The binder, a nanobody, covers a patch of an archaeal ferredoxin where loops meet helices. The surface is largely nonpolar, built from alanine, valine, isoleucine, cysteine and proline, with a few polar and acidic side chains alongside.

Target sequence: MADENQITQTVNEQSQQSSKKYKIEHDRPNCIGCAACAAVAPDFWTMHEDGKSDIVGCKTRDDEWEELDIEEKNYQVNKEAADSCPVNVIHITNKETGEKII

Starting nanobody: EVQLVESGGGLVQPGGSLTLSCAASGSIFPINFMAWYRQAPGKKRELVAGINIYGRAYYMDSVKGRFTISRDNAKNSVYLQMNSLRAEDTAVYYCAAIVELPGGRYEMYWGQGTLVTVSS

This is the structural model for those sequences.
Amino acid sequence: MADENQITQTVNEQSQQSSKKYKIEHDRPNCIGCAACAAVAPDFWTMHEDGKSDIVGCKTRDDEWEELDIEEKNYQVNKEAADSCPVNVIHITNKETGEKII
Amino acid sequence: EVQLVESGGGLVQPGGSLTLSCAASGSIFPINFMAWYRQAPGKKRELVAGINIYGRAYYMDSVKGRFTISRDNAKNSVYLQMNSLRAEDTAVYYCAAIVELPGGRYEMYWGQGTLVTVSS
């Protein structure tokens, strides 16, 4: 009885945490506005009126970097966006392992 | 000073094909990234396709499967093969190049544009 309740709580916590396994960071101050990320991943990247790109739905830090936690299903398209950046200002970290993928 | 010269624009019927070419001159540094942008009247300029120095290509969704970008590093040239053209592809097409400078700085250079008109 108690083990079943404990297992249920653990599964719910893992399910919520595993859905946002990766963090995207954008060094926006050093973005040059090439728009490759927005072309590759238009659901996640858009061009701002100042000519730089933004992560859709992001949180903006005090240093003007942008960040967004994403689900595993959205990892590949954002990896492609990061790979497309010719000035390498898009970074992705595995939150579970701490590995900086790009 | 890096200069970019586009060619290959013109009038074509829907379903037709065109090849755009762009040659860069005057760069003493490797060209990190070359790309084609387009701008239709009254619209913002948008990236169509880009290609890095290693030949990896990136495309906007609406042109995937129809357009192919390629580059020739020895000639500092970039090409855009446009197939299955649609009226919505009508725009001035601009070549661009991104050059990495000493100290980790980047500069972006633009061509003057070549008009592509897709019309019945």
């Amino acid at each position: 009885m108690a083990d079943e309740n404990q297992i249920t709580q653990t599964v719910n916590e893992q399910s919520q945490q595993s859905s946002k396994k990766y963090k995207i960071e954008h060094d926006r101050p050093n973005c040059i506005g090439c728009a490759a990320c927005a072309a590759v991943a238009p659901d996640f990247w858009t061009m701002h009126e100042d000519g730089k790109s933004d992560i859709v739905g992001c949180k903006t830090r005090d240093d003007e970097w942008e960040e967004l936690d994403i689900e595993e299903k959205n990892y590949q398209v954002n990896k492609e966006a990061a790979d497309s950046c010719p000035v390498n200002v898009i970074h992705i970290t595995n939150k579970e392992t701490g590995e900086k993928i790009i | 000073e890096v200069q970019l010269v586009e060619s290959g624009g013109g009038l074509v019927q829907p379903g037709g094909s065109l090849t755009l070419s762009c040659a860069a001159s005057g760069s003493i540094f490797p060209i990190n990234f070359m790309a084609w942008y387009r701008q239709a009247p009254g619209k913002k300029r948008e990236l169509v396709a880009g290609i890095n120095i290693y030949g990896r290509a990136y495309y906007m969704d609406s042109v995937k499967g129809r357009f192919t970008i390629s580059r020739d590093n020895a000639k500092n040239s970039v090409y855009l093969q446009m197939n299955s053209l649609r009226a919505e592809d009508t725009a001035v097409y601009y070549c661009a190049a991104i050059v990495e400078l000493p100290g980790g700085r980047y500069e972006m250079y633009w061509g003057q544009g070549t008009l592509v008109t897709v019309s019945s």

Numbering runs sequentially along each chain and follows no antibody scheme. All structures and binding effects described here are computed, not measured.

At the outset, the nanobody's framework Tyr37 lies against target Cys34 and hydrogen-bonds to its backbone, while framework Leu47 covers target Ala35 and Ala36. The three complementarity-determining regions (CDRs) supply the rest, including a salt bridge from Arg56 to target Asp83. Every mutation is in the nanobody, and each variant is made from and compared with the template, the best design so far.

## Variant 1: position 106

The mutation is Tyr106 to Trp, in CDR3, where the tyrosine rests on target Val87. Taken on its own, it appears to disfavor predicted binding strongly. No reliable pose emerges, perhaps because the larger indole does not fit the space. The starting design remains the template.

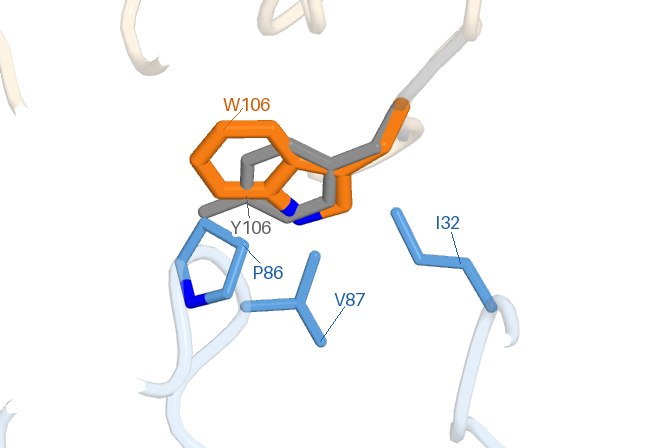
Tyr106 to Trp is laid onto the template's pose, with the old side chain gray, the new one orange, and target Ile32, Pro86 and Val87 blue. Only one of the repeated predictions is pictured each time, with dashes for its possible hydrogen bonds; only those that persist from model to model count as bonds in the text.

## Variant 2: positions 28 and 101

Ile28 to Thr in CDR1 accompanies Leu101 to Tyr in CDR3; neither original residue touches the target consistently. Assuming the binder acquires both, the complex is predicted to be more stable. The new residues make no lasting contact either, so contacts do not explain the gain. This variant becomes the template.

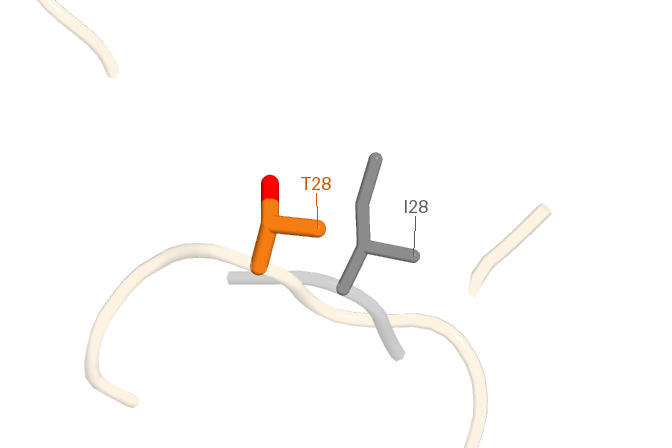
Ile28 to Thr is shown with no target residue near enough to draw.

## Variant 3: positions 56 and 58

Arg56 to Gly and Tyr58 to Asn alter CDR2. In this template the arginine only grazes target Glu80 and Asp83, and the tyrosine lies on target Val40 and Ser84. If both mutations are made, the binder is expected to bind far worse. Its placement becomes uncertain, plausibly because the ring covering target Val40 is gone, though glycine may also loosen the loop.

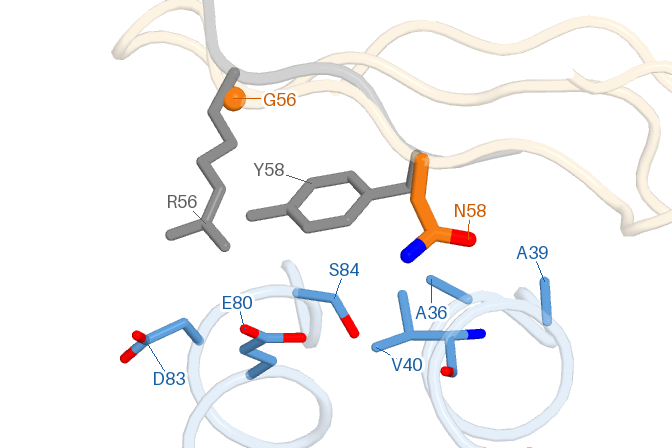
Arg56 to Gly and Tyr58 to Asn are laid onto the template's pose near target Val40, Glu80, Asp83 and Ser84.

## Variant 4: positions 56 and 58

Arg56 to Lys and Tyr58 to Gln replace the same residues, one skirting the target's acids and the other on its Val40 and Ser84. Taken as a pair, they appear to weaken predicted binding greatly, and no dependable complex results. Since lysine retains the positive charge, suspicion falls on the lost ring, although neither mutation is isolated.

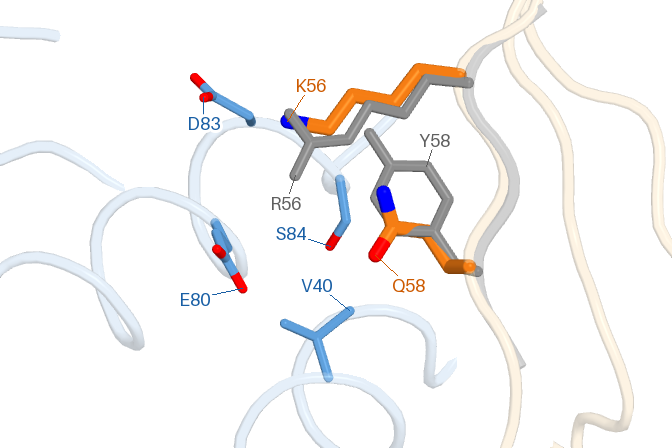
Arg56 to Lys and Tyr58 to Gln appear with target Val40, Glu80, Asp83 and Ser84.

## Variant 5: positions 32 and 56

Asn32 to Tyr changes a CDR1 residue that brushes target Pro86, and Arg56 to Thr removes the arginine near target Glu80 and Asp83. With both in place, the modelled complex is less stable. Tyr32 hydrogen-bonds to the backbone of target Gly33 and meets its Cys34 and Ala35, while Thr56 has no consistent partner. The nanobody sits differently, however, so these contacts may come at the expense of the earlier fit.

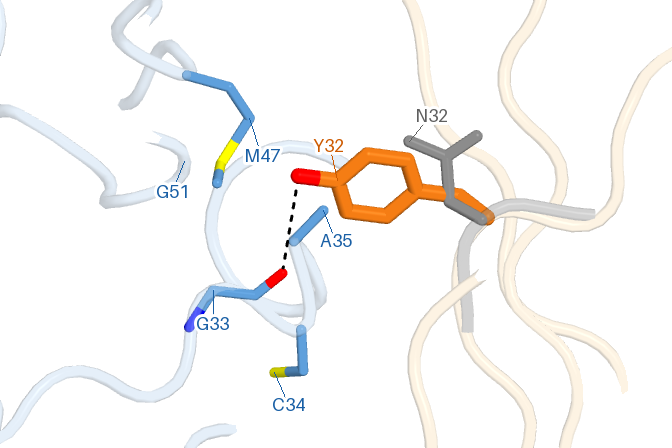
Asn32 to Tyr appears near target Gly33, Cys34 and Ala35, with the old binder laid onto the new pose.

## Variant 6: position 108

Met108 to Val shortens a CDR3 side chain that leans on target Ile32. If this mutation is made, the binder is predicted to bind much worse, and it cannot be placed with confidence. Valine is also hydrophobic, but its short, branched side chain probably lacks the reach of methionine.

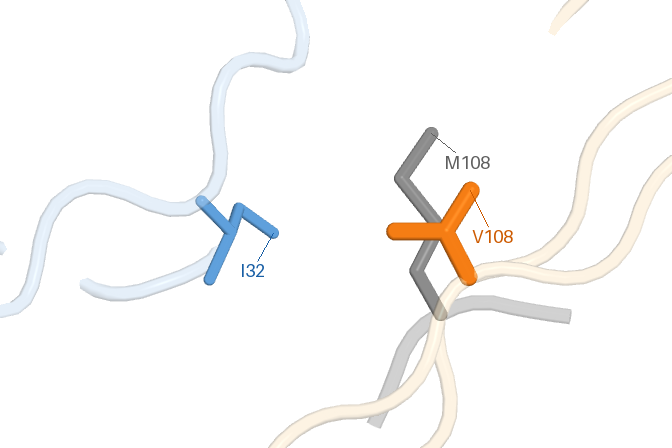
Met108 to Val is shown beside target Ile32.

## Variant 7: positions 58 and 98

Tyr58 to Trp enlarges the ring on target Val40 and Ser84, while Ile98 to Leu reshapes a CDR3 contact with target Ile32 and Pro86. Together they appear to disfavor computed binding. Yet Leu98 keeps the same partners, Trp58 adds contact with target Glu80 and Asp83, hydrogen-bonding to the former, and Arg56 gains a salt bridge to that glutamate. Such polar gains may scarcely repay the cost of shedding water, or leucine may fit less well.

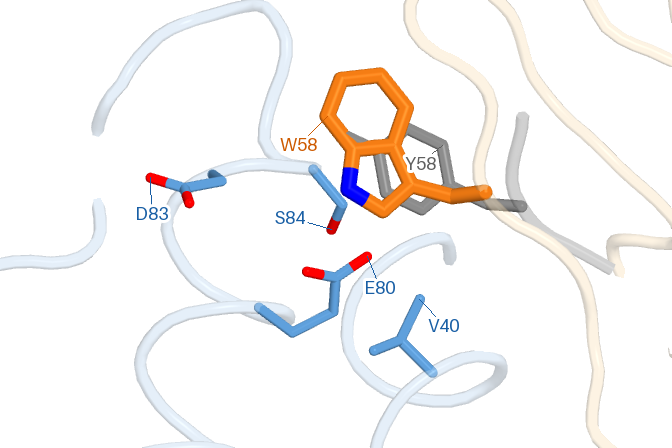
Tyr58 to Trp appears with target Val40, Glu80, Asp83 and Ser84.

## Variant 8: positions 33 and 102

Phe33 to Trp affects the CDR1 ring on target Pro86, and Pro102 to Gly a CDR3 residue with no regular target contact. Assuming the binder acquires both, the complex is predicted to be far more stable. Trp33 spans target Pro86 and Ala36, while Gly102 stays clear. The broader ring may cover more nonpolar surface, but a freer CDR3 could also contribute. Both mutations enter the template.

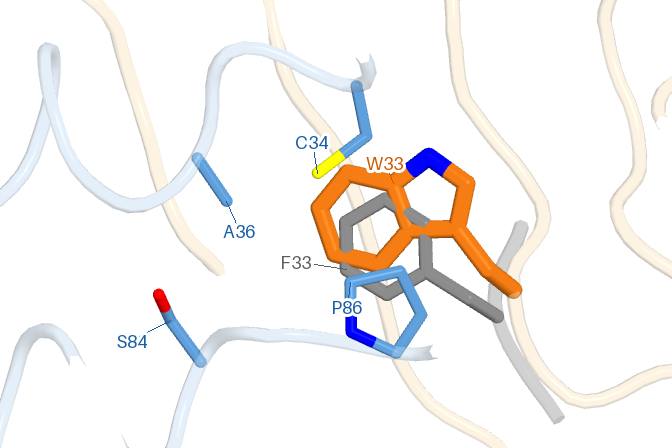
Phe33 to Trp is shown among target Cys34, Ala36, Ser84 and Pro86.

## Variant 9: positions 56 and 98

Arg56 to Glu reverses a charge at the fringe of target Glu80 and Asp83, and Ile98 to Ala trims the side chain on target Ile32 and Pro86. If both are made, binding is expected to be far worse. No convincing pose remains. Repulsion between acids and a gap in the nonpolar packing are both plausible causes.

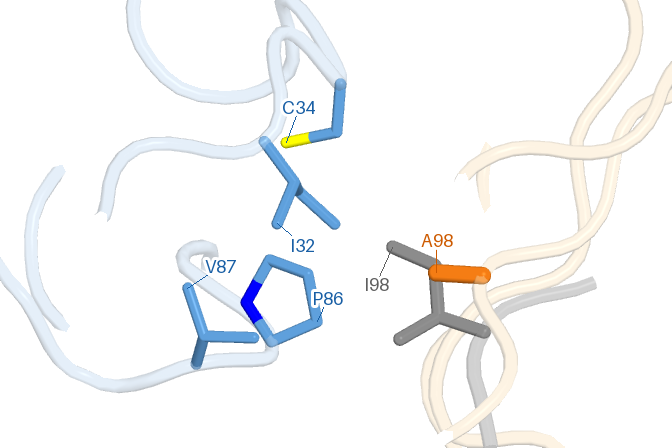
Ile98 to Ala appears with target Ile32, Cys34, Pro86 and Val87.

## Variant 10: position 32

Asn32 to Tyr now comes alone, replacing the asparagine that lightly touches target Pro86. Taken on its own, it appears to disfavor predicted binding strongly, leaving the orientation unresolved. Considered with the altered pose of variant 5, this suggests that the template's binding mode accommodates a ring here poorly.

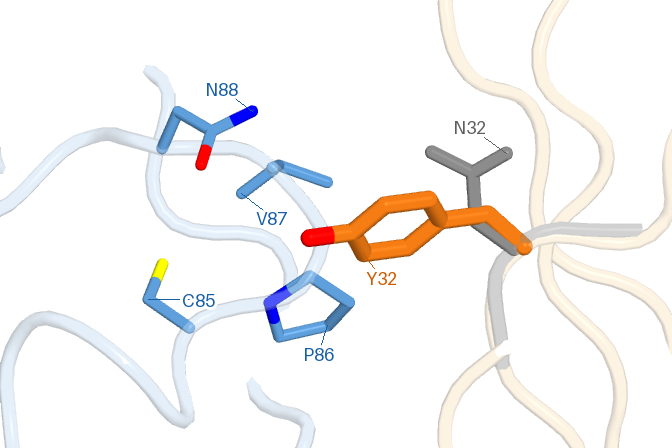
Asn32 to Tyr is laid onto the template's pose beside target Cys85, Pro86, Val87 and Asn88.

## Variant 11: position 58

Tyr58 to Ile exchanges the ring on target Val40 and Ser84 for a branched aliphatic group. Once the binder acquires it, the complex is expected to be more stable. Ile58 keeps target Val40 and trades the polar Ser84 for Ala36. A compact hydrophobe probably suits these small nonpolar helix residues better, and the mutation joins the template.

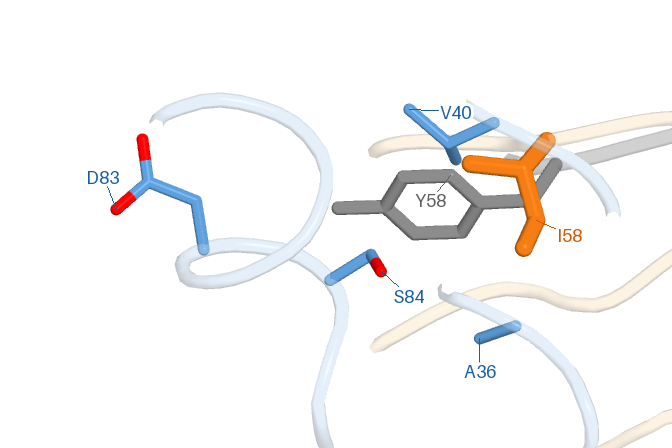
Tyr58 to Ile is shown with target Ala36, Val40, Asp83 and Ser84.

## Variant 12: positions 59 and 106

Tyr59 to Val alters a CDR2 residue that just reaches target Ala39. Tyr106 to Glu removes a side chain that rests on target Val87 and, in this template, hydrogen-bonds to target Asn88. If both are made, the binder is predicted to bind far worse, with no trustworthy pose. A carboxylate is probably a poor partner for the target's valine, though position 59 may share the blame.

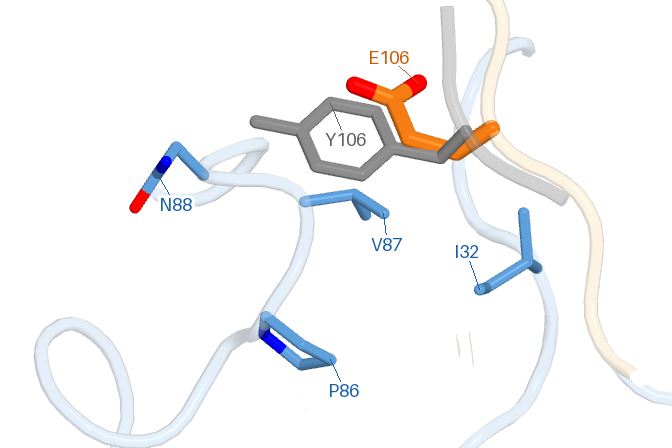
Tyr106 to Glu appears with target Ile32, Pro86, Val87 and Asn88.

## Variant 13: position 59

Tyr59 to Glu puts an acid where the ring skims target Ala39. By itself, it appears to disfavor modelled binding. Glu59 makes no persistent contact. So little contact is lost that the cause may lie elsewhere, perhaps in adding negative charge near an acidic target.

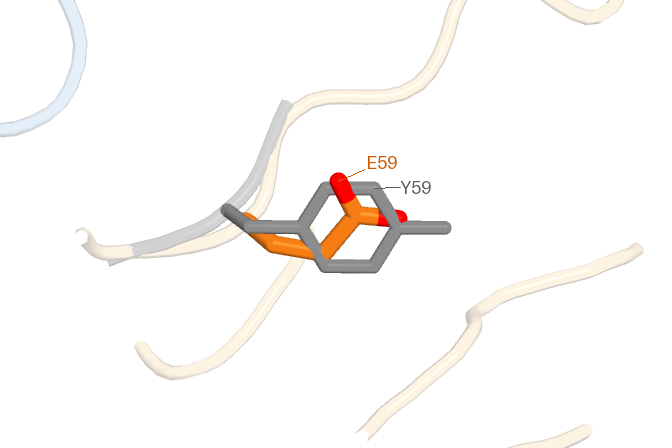
Tyr59 to Glu is shown with no target residue within drawing range.

## Variant 14: positions 33 and 56

Trp33 to Arg replaces the indole on target Pro86, and Arg56 to His a residue that now grazes only target Asp83. Assuming the binder acquires both, the computed complex is much less stable, and its geometry is in doubt. Proline packs well against aromatic faces, so losing the indole is a likely cause, though the histidine's effect is not separated.

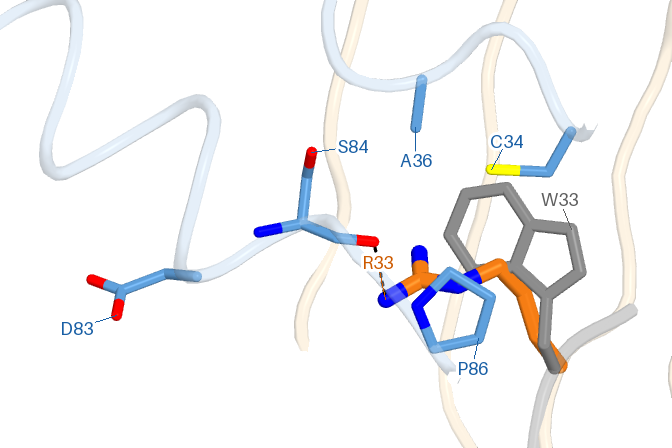
Trp33 to Arg appears among target Cys34, Ala36, Asp83, Ser84 and Pro86.

## Variant 15: positions 56 and 58

Arg56 to Tyr and Ile58 to Phe replace the arginine bordering target Asp83 and the isoleucine on target Ala36 and Val40. If both are made, predicted binding is far worse. The nanobody finds no well-defined position. Two neighboring rings may crowd CDR2 against the target; aromatic character at 58 is an unlikely full explanation, since earlier templates accept tyrosine there.

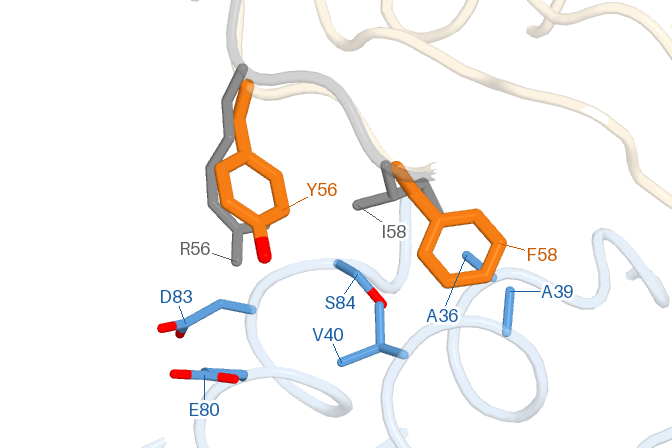
Arg56 to Tyr and Ile58 to Phe are laid onto the template's pose near target Ala36, Val40, Glu80 and Asp83.

## Variant 16: positions 58 and 59

Ile58 to Asp changes the contact with target Ala36 and Val40, and Tyr59 to Trp enlarges the ring that brushes target Ala39. Taken together, they appear to disfavor predicted binding sharply. Asp58 lies against target Val40 and Ser84, and Trp59 still hardly reaches the alanine. Arg56 gains contact with target Asp83 and a hydrogen bond to the backbone of target Glu80, but the cost of pressing a charge against valine probably outweighs these.

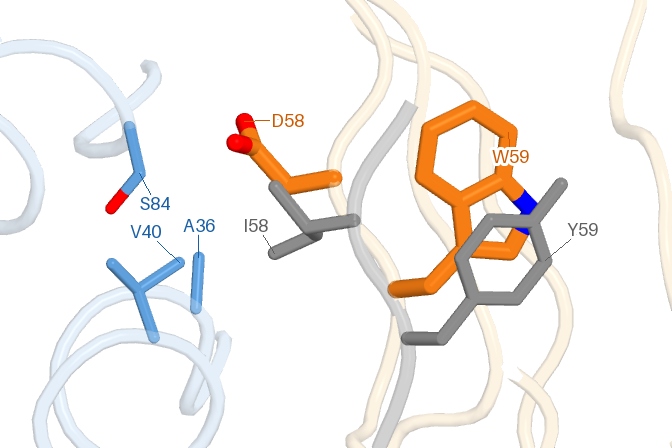
Ile58 to Asp and Tyr59 to Trp are shown with target Ala36, Val40 and Ser84.

## Variant 17: position 98

Ile98 to Leu, this time alone, moves a methyl branch in the side chain on target Ile32 and Pro86. With this mutation, the complex is predicted to be far less stable. Leu98 retains both partners, but the binder's Met108 loses its contact with target Ile32. The shape of isoleucine may be what allows both side chains to reach that target residue.

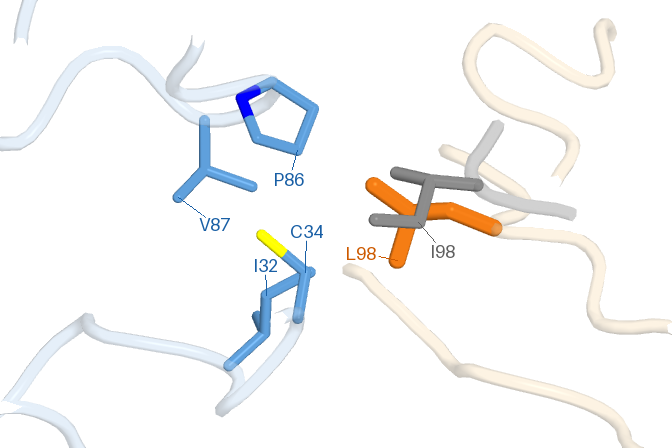
Ile98 to Leu appears with target Ile32, Cys34, Pro86 and Val87.

## Variant 18: positions 33 and 106

Trp33 to Phe restores the original ring on target Pro86, and Tyr106 to Phe strips the hydroxyl from the residue meeting target Val87 and Asn88. If both are made, the binder is expected to bind much worse. Both rings keep their nonpolar partners, but the hydrogen bond to target Asn88 disappears. That loss, the smaller ring at 33, or both may be responsible.

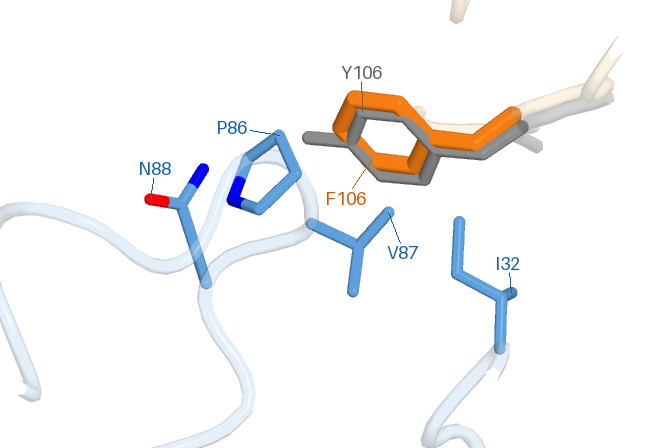
Tyr106 to Phe is shown with target Ile32, Pro86, Val87 and Asn88.

## The resulting interface

The best design overall is variant 11, which carries Ile28 to Thr, Phe33 to Trp, Tyr58 to Ile, Leu101 to Tyr and Pro102 to Gly. Its interface is modelled with confidence, and its predicted binding is far better than that of the starting nanobody.

Final sequence: EVQLVESGGGLVQPGGSLTLSCAASGSTFPINWMAWYRQAPGKKRELVAGINIYGRAIYMDSVKGRFTISRDNAKNSVYLQMNSLRAEDTAVYYCAAIVEYGGGRYEMYWGQGTLVTVSS

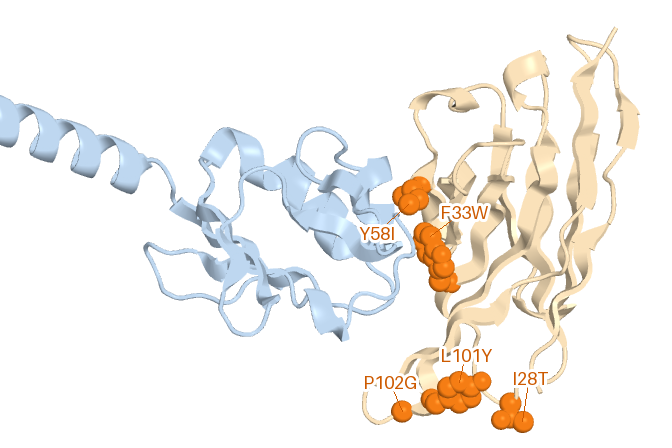
The whole final complex shows the target in pale blue and the binder in pale orange, with side chains that differ from the start as orange spheres.

The predictions favor a binder that covers this target's nonpolar patch with closely fitted hydrophobic side chains. The target's Pro86 takes a broad aromatic ring, Trp33, and its Ala36 and Val40 take a compact aliphatic group, Ile58. Its Ile32 is shared by the branched Ile98 and the long Met108, where even conservative replacements prove costly. Tyr106 offers a ring to target Val87 and a hydrogen bond to target Asn88. Framework Tyr37 and Leu47, never varied, cover target Cys34 through Ala36.

The predictions argue against tyrosine at binder position 32, tryptophan at 106 and glutamate at 59. On the weaker evidence of paired mutations, they also discourage polar or acidic replacements at 58 and giving up Arg56. Above all, they favor preserving the nonpolar fit, since new hydrogen bonds or salt bridges to the target's acidic edge do not rescue the variants that gain them.